# Design review: a minibinder against a thioesterase domain-containing protein

The target is a thioesterase domain-containing protein from Alphaproteobacteria.

Target sequence: MKLGEFTLPISISFGHCDPAAIVFYPNYFRWFDRCFHTFLAERAGGHKAICAQLGAKGIGLIDVKANFPSPAVEGDEMSLVLSIEKWSDKTLTLGYEGKVGDRVVVSGSEIRGLFIQKDGRMRAGEMAPLRALLDPLP

Starting binder: MKTIEISGGFFDSFEEAEKNYPEMMKDFGLEPKDYEPSEEQKEEYKLFLEKNRDFFKENIGLPIVAVKITY

Predicted complex (target, then binder):
């Protein structure tokens, strides 16, 4: 098991699909966010607790990108894998791959930052304390 | 295959986000995205924003500053 990798199983229902009977693509972005928040809960007590500890307003999205190589439909079971791809001084880059069986239905990435409100403005926080919680060395 | 890229930040409003986005990106050590959408892309942005506003606004408060859709 990789410390910087997390898998979330997702059952695709009728309500996730558009009139063409394939997953309505914005749901993939919602599933990325759910996967990340579940990962935070599993590893470090969850987003709210982490933000309180670090003095942050949020571990928020800066950028997200997704490609949809093939459609998914009602009844599919998607395995969504989150990977920590990169730590920089002030950002965290996450990769996502969703598969139904061997078929890739979504591939994406997110760049997230620590948003700290200071002197009436939002400032970028340092990633080292967050990294210590999510991706500690042995 | 459709590629969707979204860029924004944790702001209280779209007006604040648009005003502060370049400085925010530099504060994170990133380059601001700079592109001019076609009229077709602007309509797609409008529909995309309308259908996803509650997700981006409700959870982390990420106002969408730039959206690029590539076909």
């Amino acid at each position: 098991m990789k410390l910087g990798e997390f898998t979330l199983p997702i059952s695709i229902s009728f309500g996730h699909c558009d009139p063409a009977a394939i997953v309505f693509y914005p749901n993939y972005f919602r599933w990325f966010d759910r996967c990340f928040h579940t990962f935070l809960a599993e590893r470090a007590g969850g987003h709210k607790a982490i933000c309180a500890q670090l003095g942050a307003k949020g571990i928020g999205l800066i950028d997200v990108k997704a490609n949809f190589p093939s459609p998914a439909v009602e009844g599919d079971e998607m395995s969504l894998v989150l990977s920590i791809e990169k730590w920089s001084d002030k950002t965290l880059t996450l990769g996502y791959e969703g598969k139904v069986g061997d078929r890739v239905v979504v591939s994406g990435s997110e760049i997230r930052g620590l948003f700290i409100q200071k002197d009436g403005r939002m400032r970028a926080g340092e990633m080292a304390p967050l990294r210590a919680l999510l991706d500690p060395l042995p | 295959m459709k590629t969707i890229e979204i860029s924004g930040g944790f702001f209280d409003s779209f007006e604040e986000a648009e005003k502060n986005y370049p400085e925010m990106m530099k504060d994170f050590g990133l380059e601001p995205k700079d592109y001019e959408p076609s009229e077709e892309q602007k309509e797609e942005y409008k529909l995309f924003l309308e259908k996803n506003r509650d997700f981006f606004k409700e959870n982390i408060g990420l106002p969408i500053v730039a959206v690029k859709i590539t076909y």

All structures and binding effects described here are predicted by computation, and none has been measured.

## 1. K2->Y and F28->H

The starting binder is the first reference. Its K2 only grazes the target, while F28, on its first helix, nestles among target I62, K90, T91, G113, L114, F115 and A124.

Computed binding goes down, and the mutant has no reliable placement. Histidine may be too polar for this largely nonpolar pocket, although Y2 could contribute.

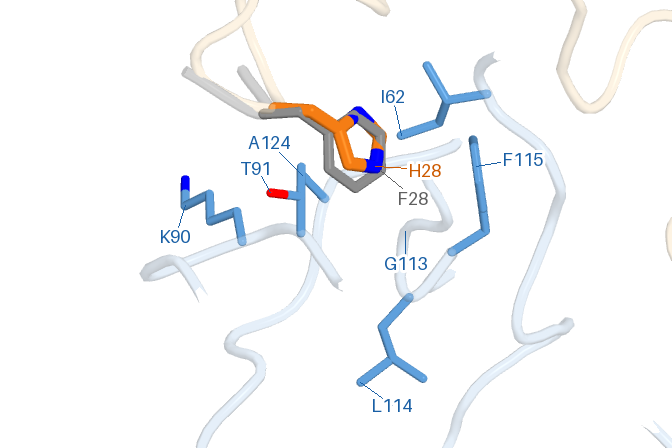
F28->H beside target I62, T91, F115 and A124, with the old side chain gray, the new one orange and target residues blue. Dashes in these pictures mark polar contacts in a single prediction; only those that persist from model to model count as bonds in the text.

## 2. L30->W and F48->W

Binder loop residue L30 rests against target I62 and T91. F48, on the binder's second helix, meets target Y25.

The result is a large predicted loss. The bound arrangement is uncertain, but one or both sites may lack room for tryptophan.

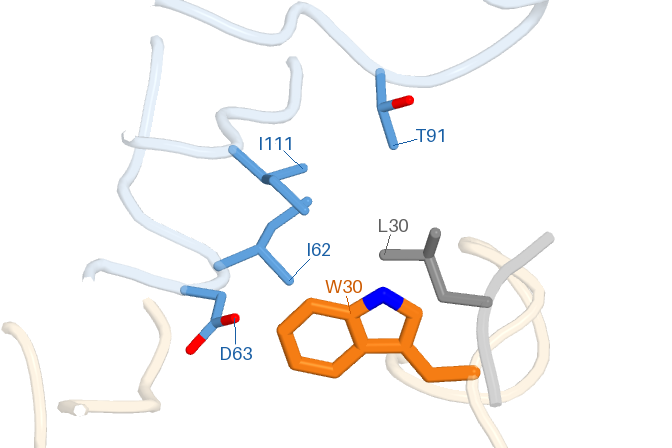
L30->W near target I62, D63, T91 and I111.

## 3. S7->V and D27->F

S7, on the binder's first strand, hydrogen-bonds to target D63 and the I62 backbone. Binder D27 forms salt bridges with target K90 and R123 and hydrogen-bonds to the A124 backbone.

This pair is expected to hurt. No dependable complex emerges, though neither new side chain can make those polar bonds, which plausibly accounts for the loss.

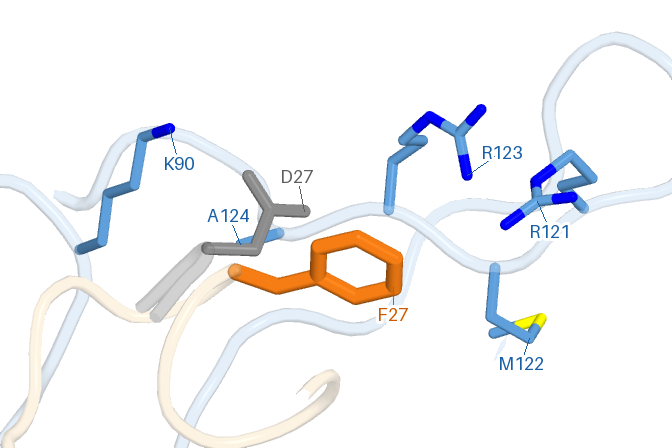
D27->F near target K90, R123 and A124.

## 4. E23->G and F48->A

E23, on the binder's first helix, forms a salt bridge with target R121, and binder F48 lies against target Y25.

Computed binding drops, leaving the new contacts unresolved. Both edits remove an interacting side chain, and glycine may also loosen the helix.

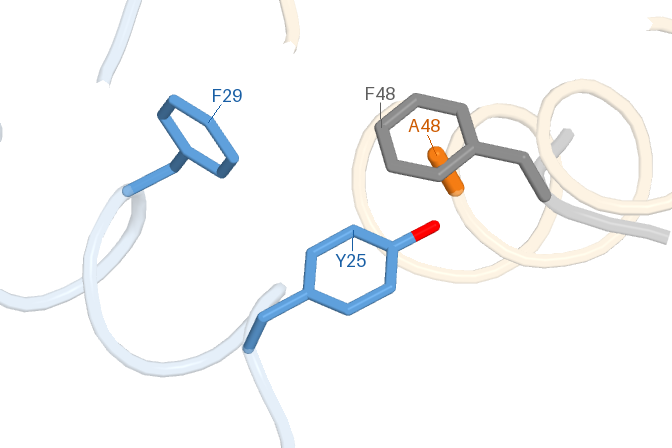
F48->A beside target Y25 and F29.

## 5. S7->Y and M24->V

Binder S7 hydrogen-bonds to target I62 and D63, while M24, on the binder's first helix, touches target F115.

A predicted loss follows, without a trustworthy pose. Tyrosine probably cannot put its hydroxyl where serine does, and valine may fall short of target F115.

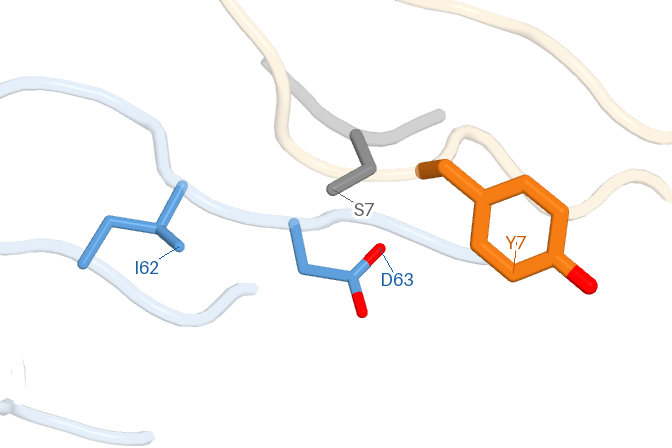
S7->Y beside target I62 and D63.

## 6. E5->P and I6->N

On the binder's first strand, E5 leans on target K65. Its neighbour I6 contacts target F29 and V64, pairing backbone to backbone with the latter.

The edits are expected to hurt, and the mutant's position is unclear. Proline may distort the strand, while asparagine is probably a poor match for nonpolar neighbours.

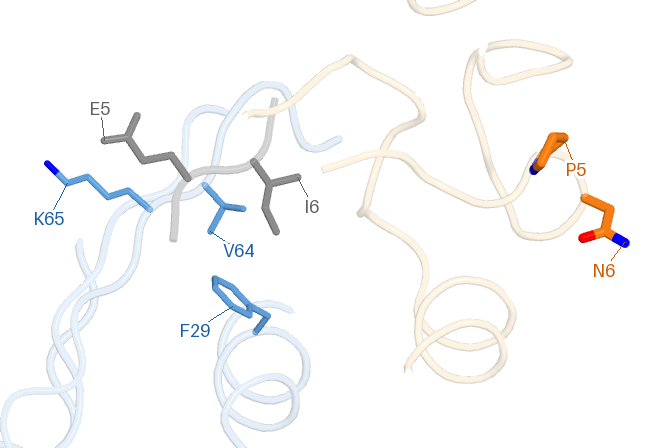
E5->P and I6->N, laid onto the reference pose, near target F29, V64 and K65.

## 7. F28->E and F55->R

Binder F28 fills the pocket around target I62 and F115. F55, on the binder's second helix, contacts target F29, R30 and D33.

Computed binding goes down sharply. With no credible pose, the reasons are conjecture: burying glutamate would be costly, and arginine could be repelled by target R30.

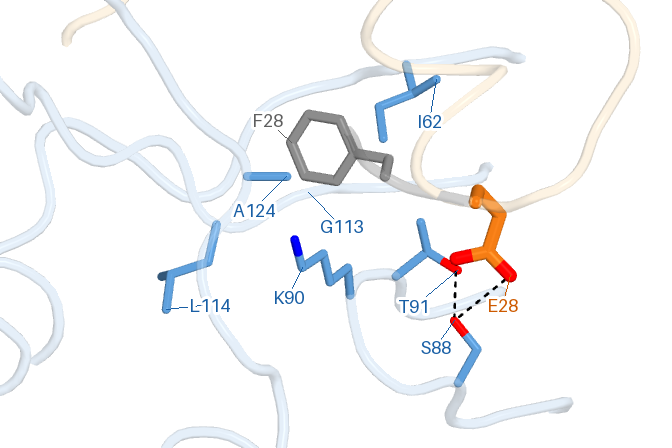
F28->E among target I62, K90, T91, L114 and A124.

## 8. I4->L and L30->I

Binder strand residue I4 sits among target Y25, F29 and F68 and pairs with the A66 backbone. Binder L30 touches target I62 and T91.

The outcome is a predicted loss, with the binding geometry undetermined. Both swaps preserve size and hydrophobicity, so branching probably matters at one or both sites.

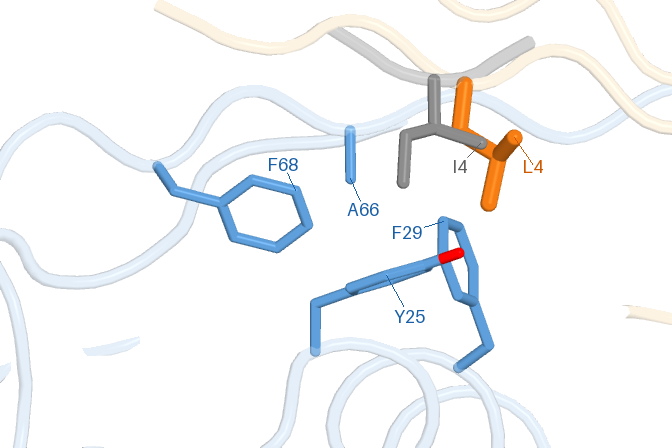
I4->L among target Y25, F29, A66 and F68.

## 9. I6->L and F10->W

Binder I6 contacts target F29 and V64. F10, in the loop after the binder's first strand, lies against target K57, F115 and M122.

Computed binding goes up strongly, and this mutant becomes the reference. Binder L6 keeps the packing and backbone bond with target V64. Binder W10 retains target K57 and F115 and trades M122 for G58 and G60. Glycines leave the backbone exposed, which may suit a broad, flat indole, although neither edit is tested alone.

Elsewhere, binder F55 gains target P26, binder F56 and I60 reach target F29, and binder S7 loses its bond to the target I62 backbone.

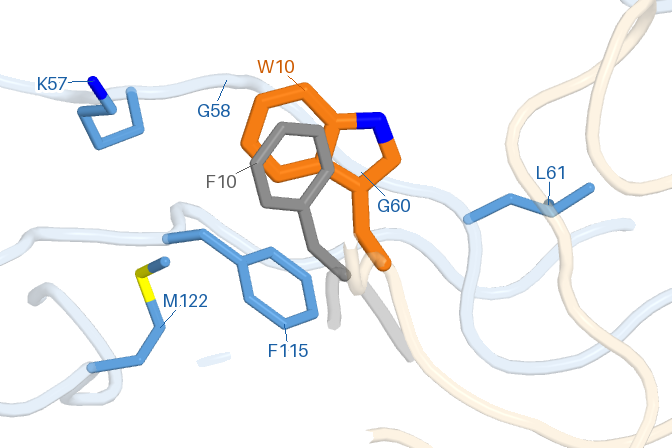
F10->W near target K57, G58, G60, F115 and M122.

## 10. M25->K and L62->F

M25, on the binder's first helix, touches target I62. Binder loop residue L62 rests on target L61 and I62.

The pair is expected to help, and both edits join L6 and W10 in the reference. Binder K25 still touches target I62 and adds a salt bridge to D63, which loses its bridge to binder K33. Binder F62 keeps leucine's partners, while binder M24 and N59 gain target I62 and R30, respectively. A better-placed charge, a broader packing surface or both could explain the gain.

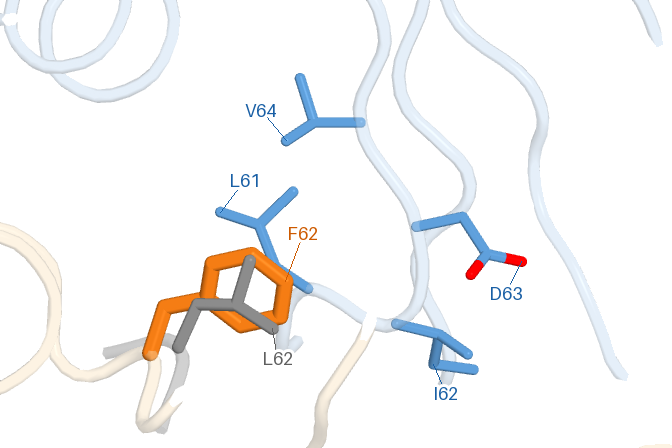
Binder L62->F beside target L61, I62, D63 and V64.

## 11. I4->W and K25->T

Binder I4 occupies the aromatic cluster of target Y25, F29 and F68, and binder K25 engages target I62 and D63.

The predicted loss is large, and no convincing pose remains. Tryptophan may overfill the cluster, and threonine cannot preserve the salt bridge.

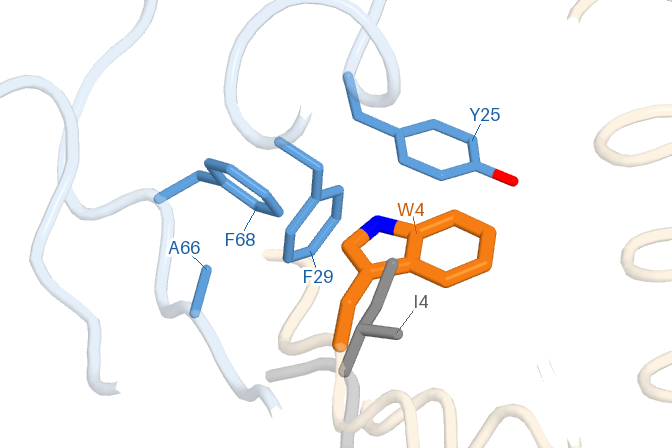
I4->W among target Y25, F29, A66 and F68.

## 12. M1->L and N59->W

The binder's terminal M1 lies along target N67, F68 and P69. N59, on its second helix, touches target R30.

Computed binding falls steeply. Binder L1 keeps only target F68, while binder W59 still meets target R30. Leucine's shorter reach may matter, but the contacts do not reveal what the tryptophan costs.

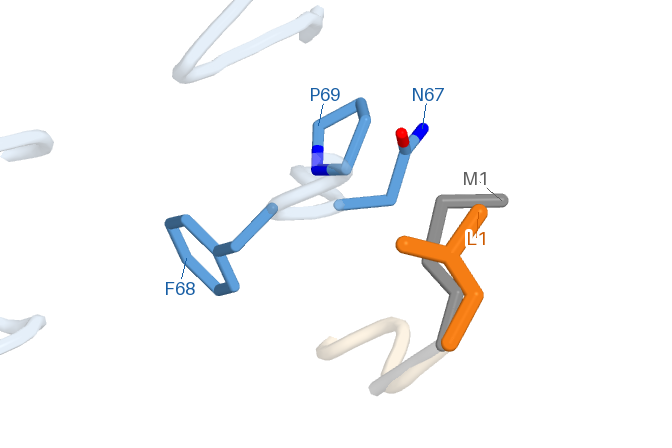
M1->L beside target N67, F68 and P69.

## 13. S7->I and W10->M

In the current reference, binder S7 hydrogen-bonds to both target I62 and D63. Binder W10 covers target K57, G58, G60 and F115.

These edits are expected to hurt badly. Binder I7 merely brushes serine's partners, and binder M10 contacts only target F115 and M122. The lost hydrogen bonds and uncovered glycines are both likely contributors.

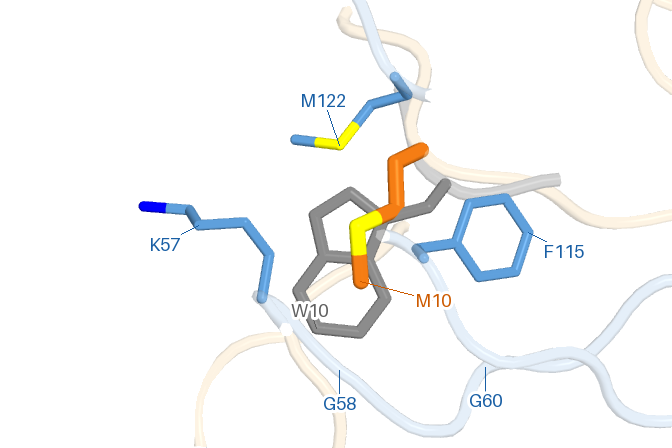
W10->M near target K57, G58, G60, F115 and M122.

## 14. M1->V and F48->R

Binder M1 spans target N67, F68 and P69, and binder F48 rests on target Y25.

A large predicted loss results. Binder V1 contacts target Y25 and F68, binder R48 scarcely reaches target Y25, and binder T3 leaves target K65. New hydrogen bonds, from binder N52 to target Y25 and binder N59 to target R30, apparently cannot replace the lost packing.

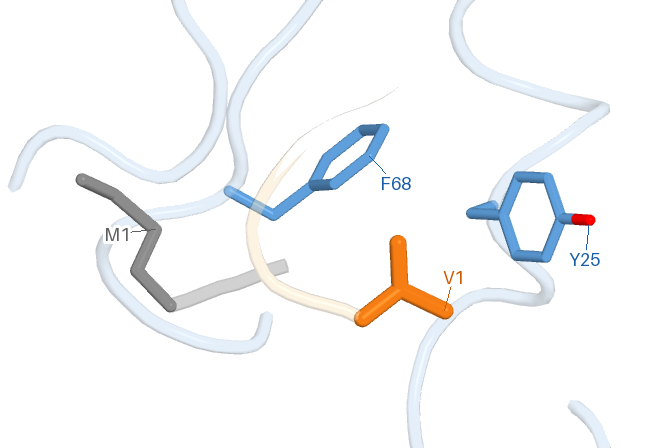
M1->V near target Y25 and F68, with the reference binder laid onto the mutant's pose.

## 15. E5->V and W10->V

Binder E5 lies against target K65, and binder W10 against target K57, G58, G60 and F115.

Computed binding goes far down, and the mutant cannot be placed reliably. Valine is probably too small to stand in for the indole, and removing a negative charge near target K65 may add to the cost.

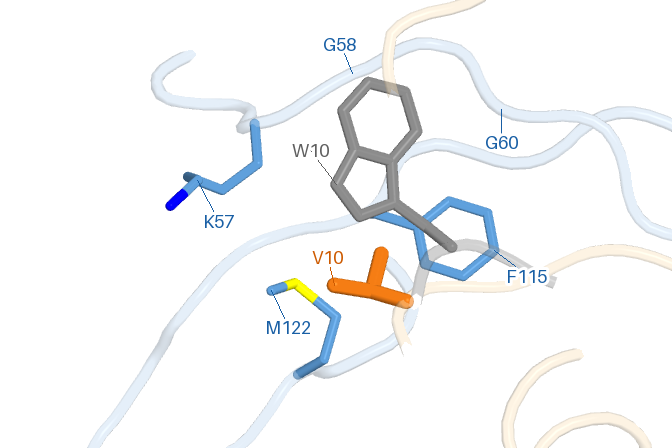
W10->V near target K57, G58, G60 and F115.

## 16. D27->Y and F56->S

In this reference, binder D27 hydrogen-bonds with target K90 and A124. F56, on the binder's second helix, contacts target F29.

The combination is expected to hurt greatly, and its contacts are uncertain. Tyrosine may not fit aspartate's bonding geometry, while serine gives up an aromatic contact.

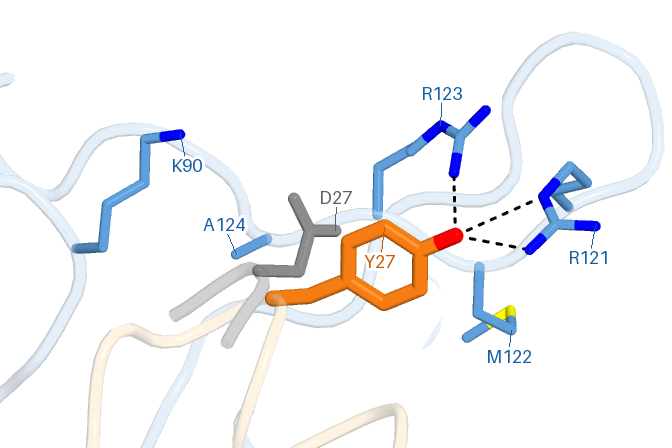
D27->Y near target K90, R123 and A124.

## The final design and what the target favors

Mutant 10 is the best design, carrying I6->L, F10->W, M25->K and L62->F for a large predicted gain over the start.

Final binder: MKTIELSGGWFDSFEEAEKNYPEMKKDFGLEPKDYEPSEEQKEEYKLFLEKNRDFFKENIGFPIVAVKITY

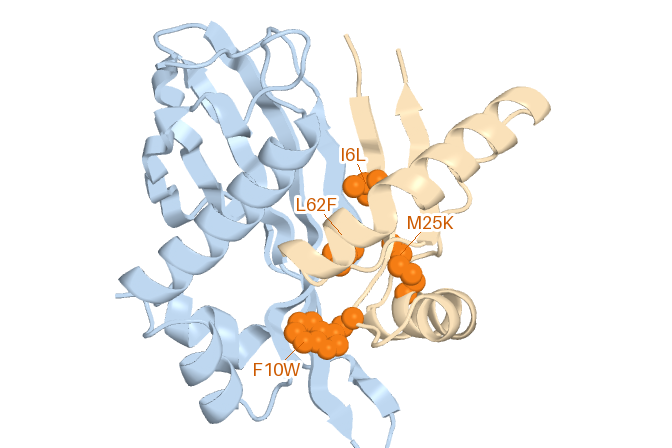
The final complex, with the target pale blue, the binder pale orange and side chains that differ from the start as orange spheres.

The predictions favor a binder strand whose positions 4, 6 and 8 pair with the backbone of target A66, V64 and I62. Along it, they favor isoleucine at 4, leucine at 6 and a small hydrogen-bonding serine at 7. Flanking it are a long methionine at 1 and a tryptophan at 10 over target G58 and G60.

On the binder's first helix, the favored pattern is phenylalanine at 28 in the pocket by target I62 and F115, aspartate at 27 and lysine at 25 facing target D63. Binder L30 and F62 add nonpolar packing around target I62, while binder F48, F55 and F56 cover the target helix bearing Y25, P26 and F29.

The predictions disfavor polar or charged replacements for the helical phenylalanines, tryptophan at binder 4 or 30, smaller residues at 1 or 10, bulky or nonpolar ones at 7 or 27, and proline in the strand. Every mutant carries two edits, so each single-position preference remains an inference.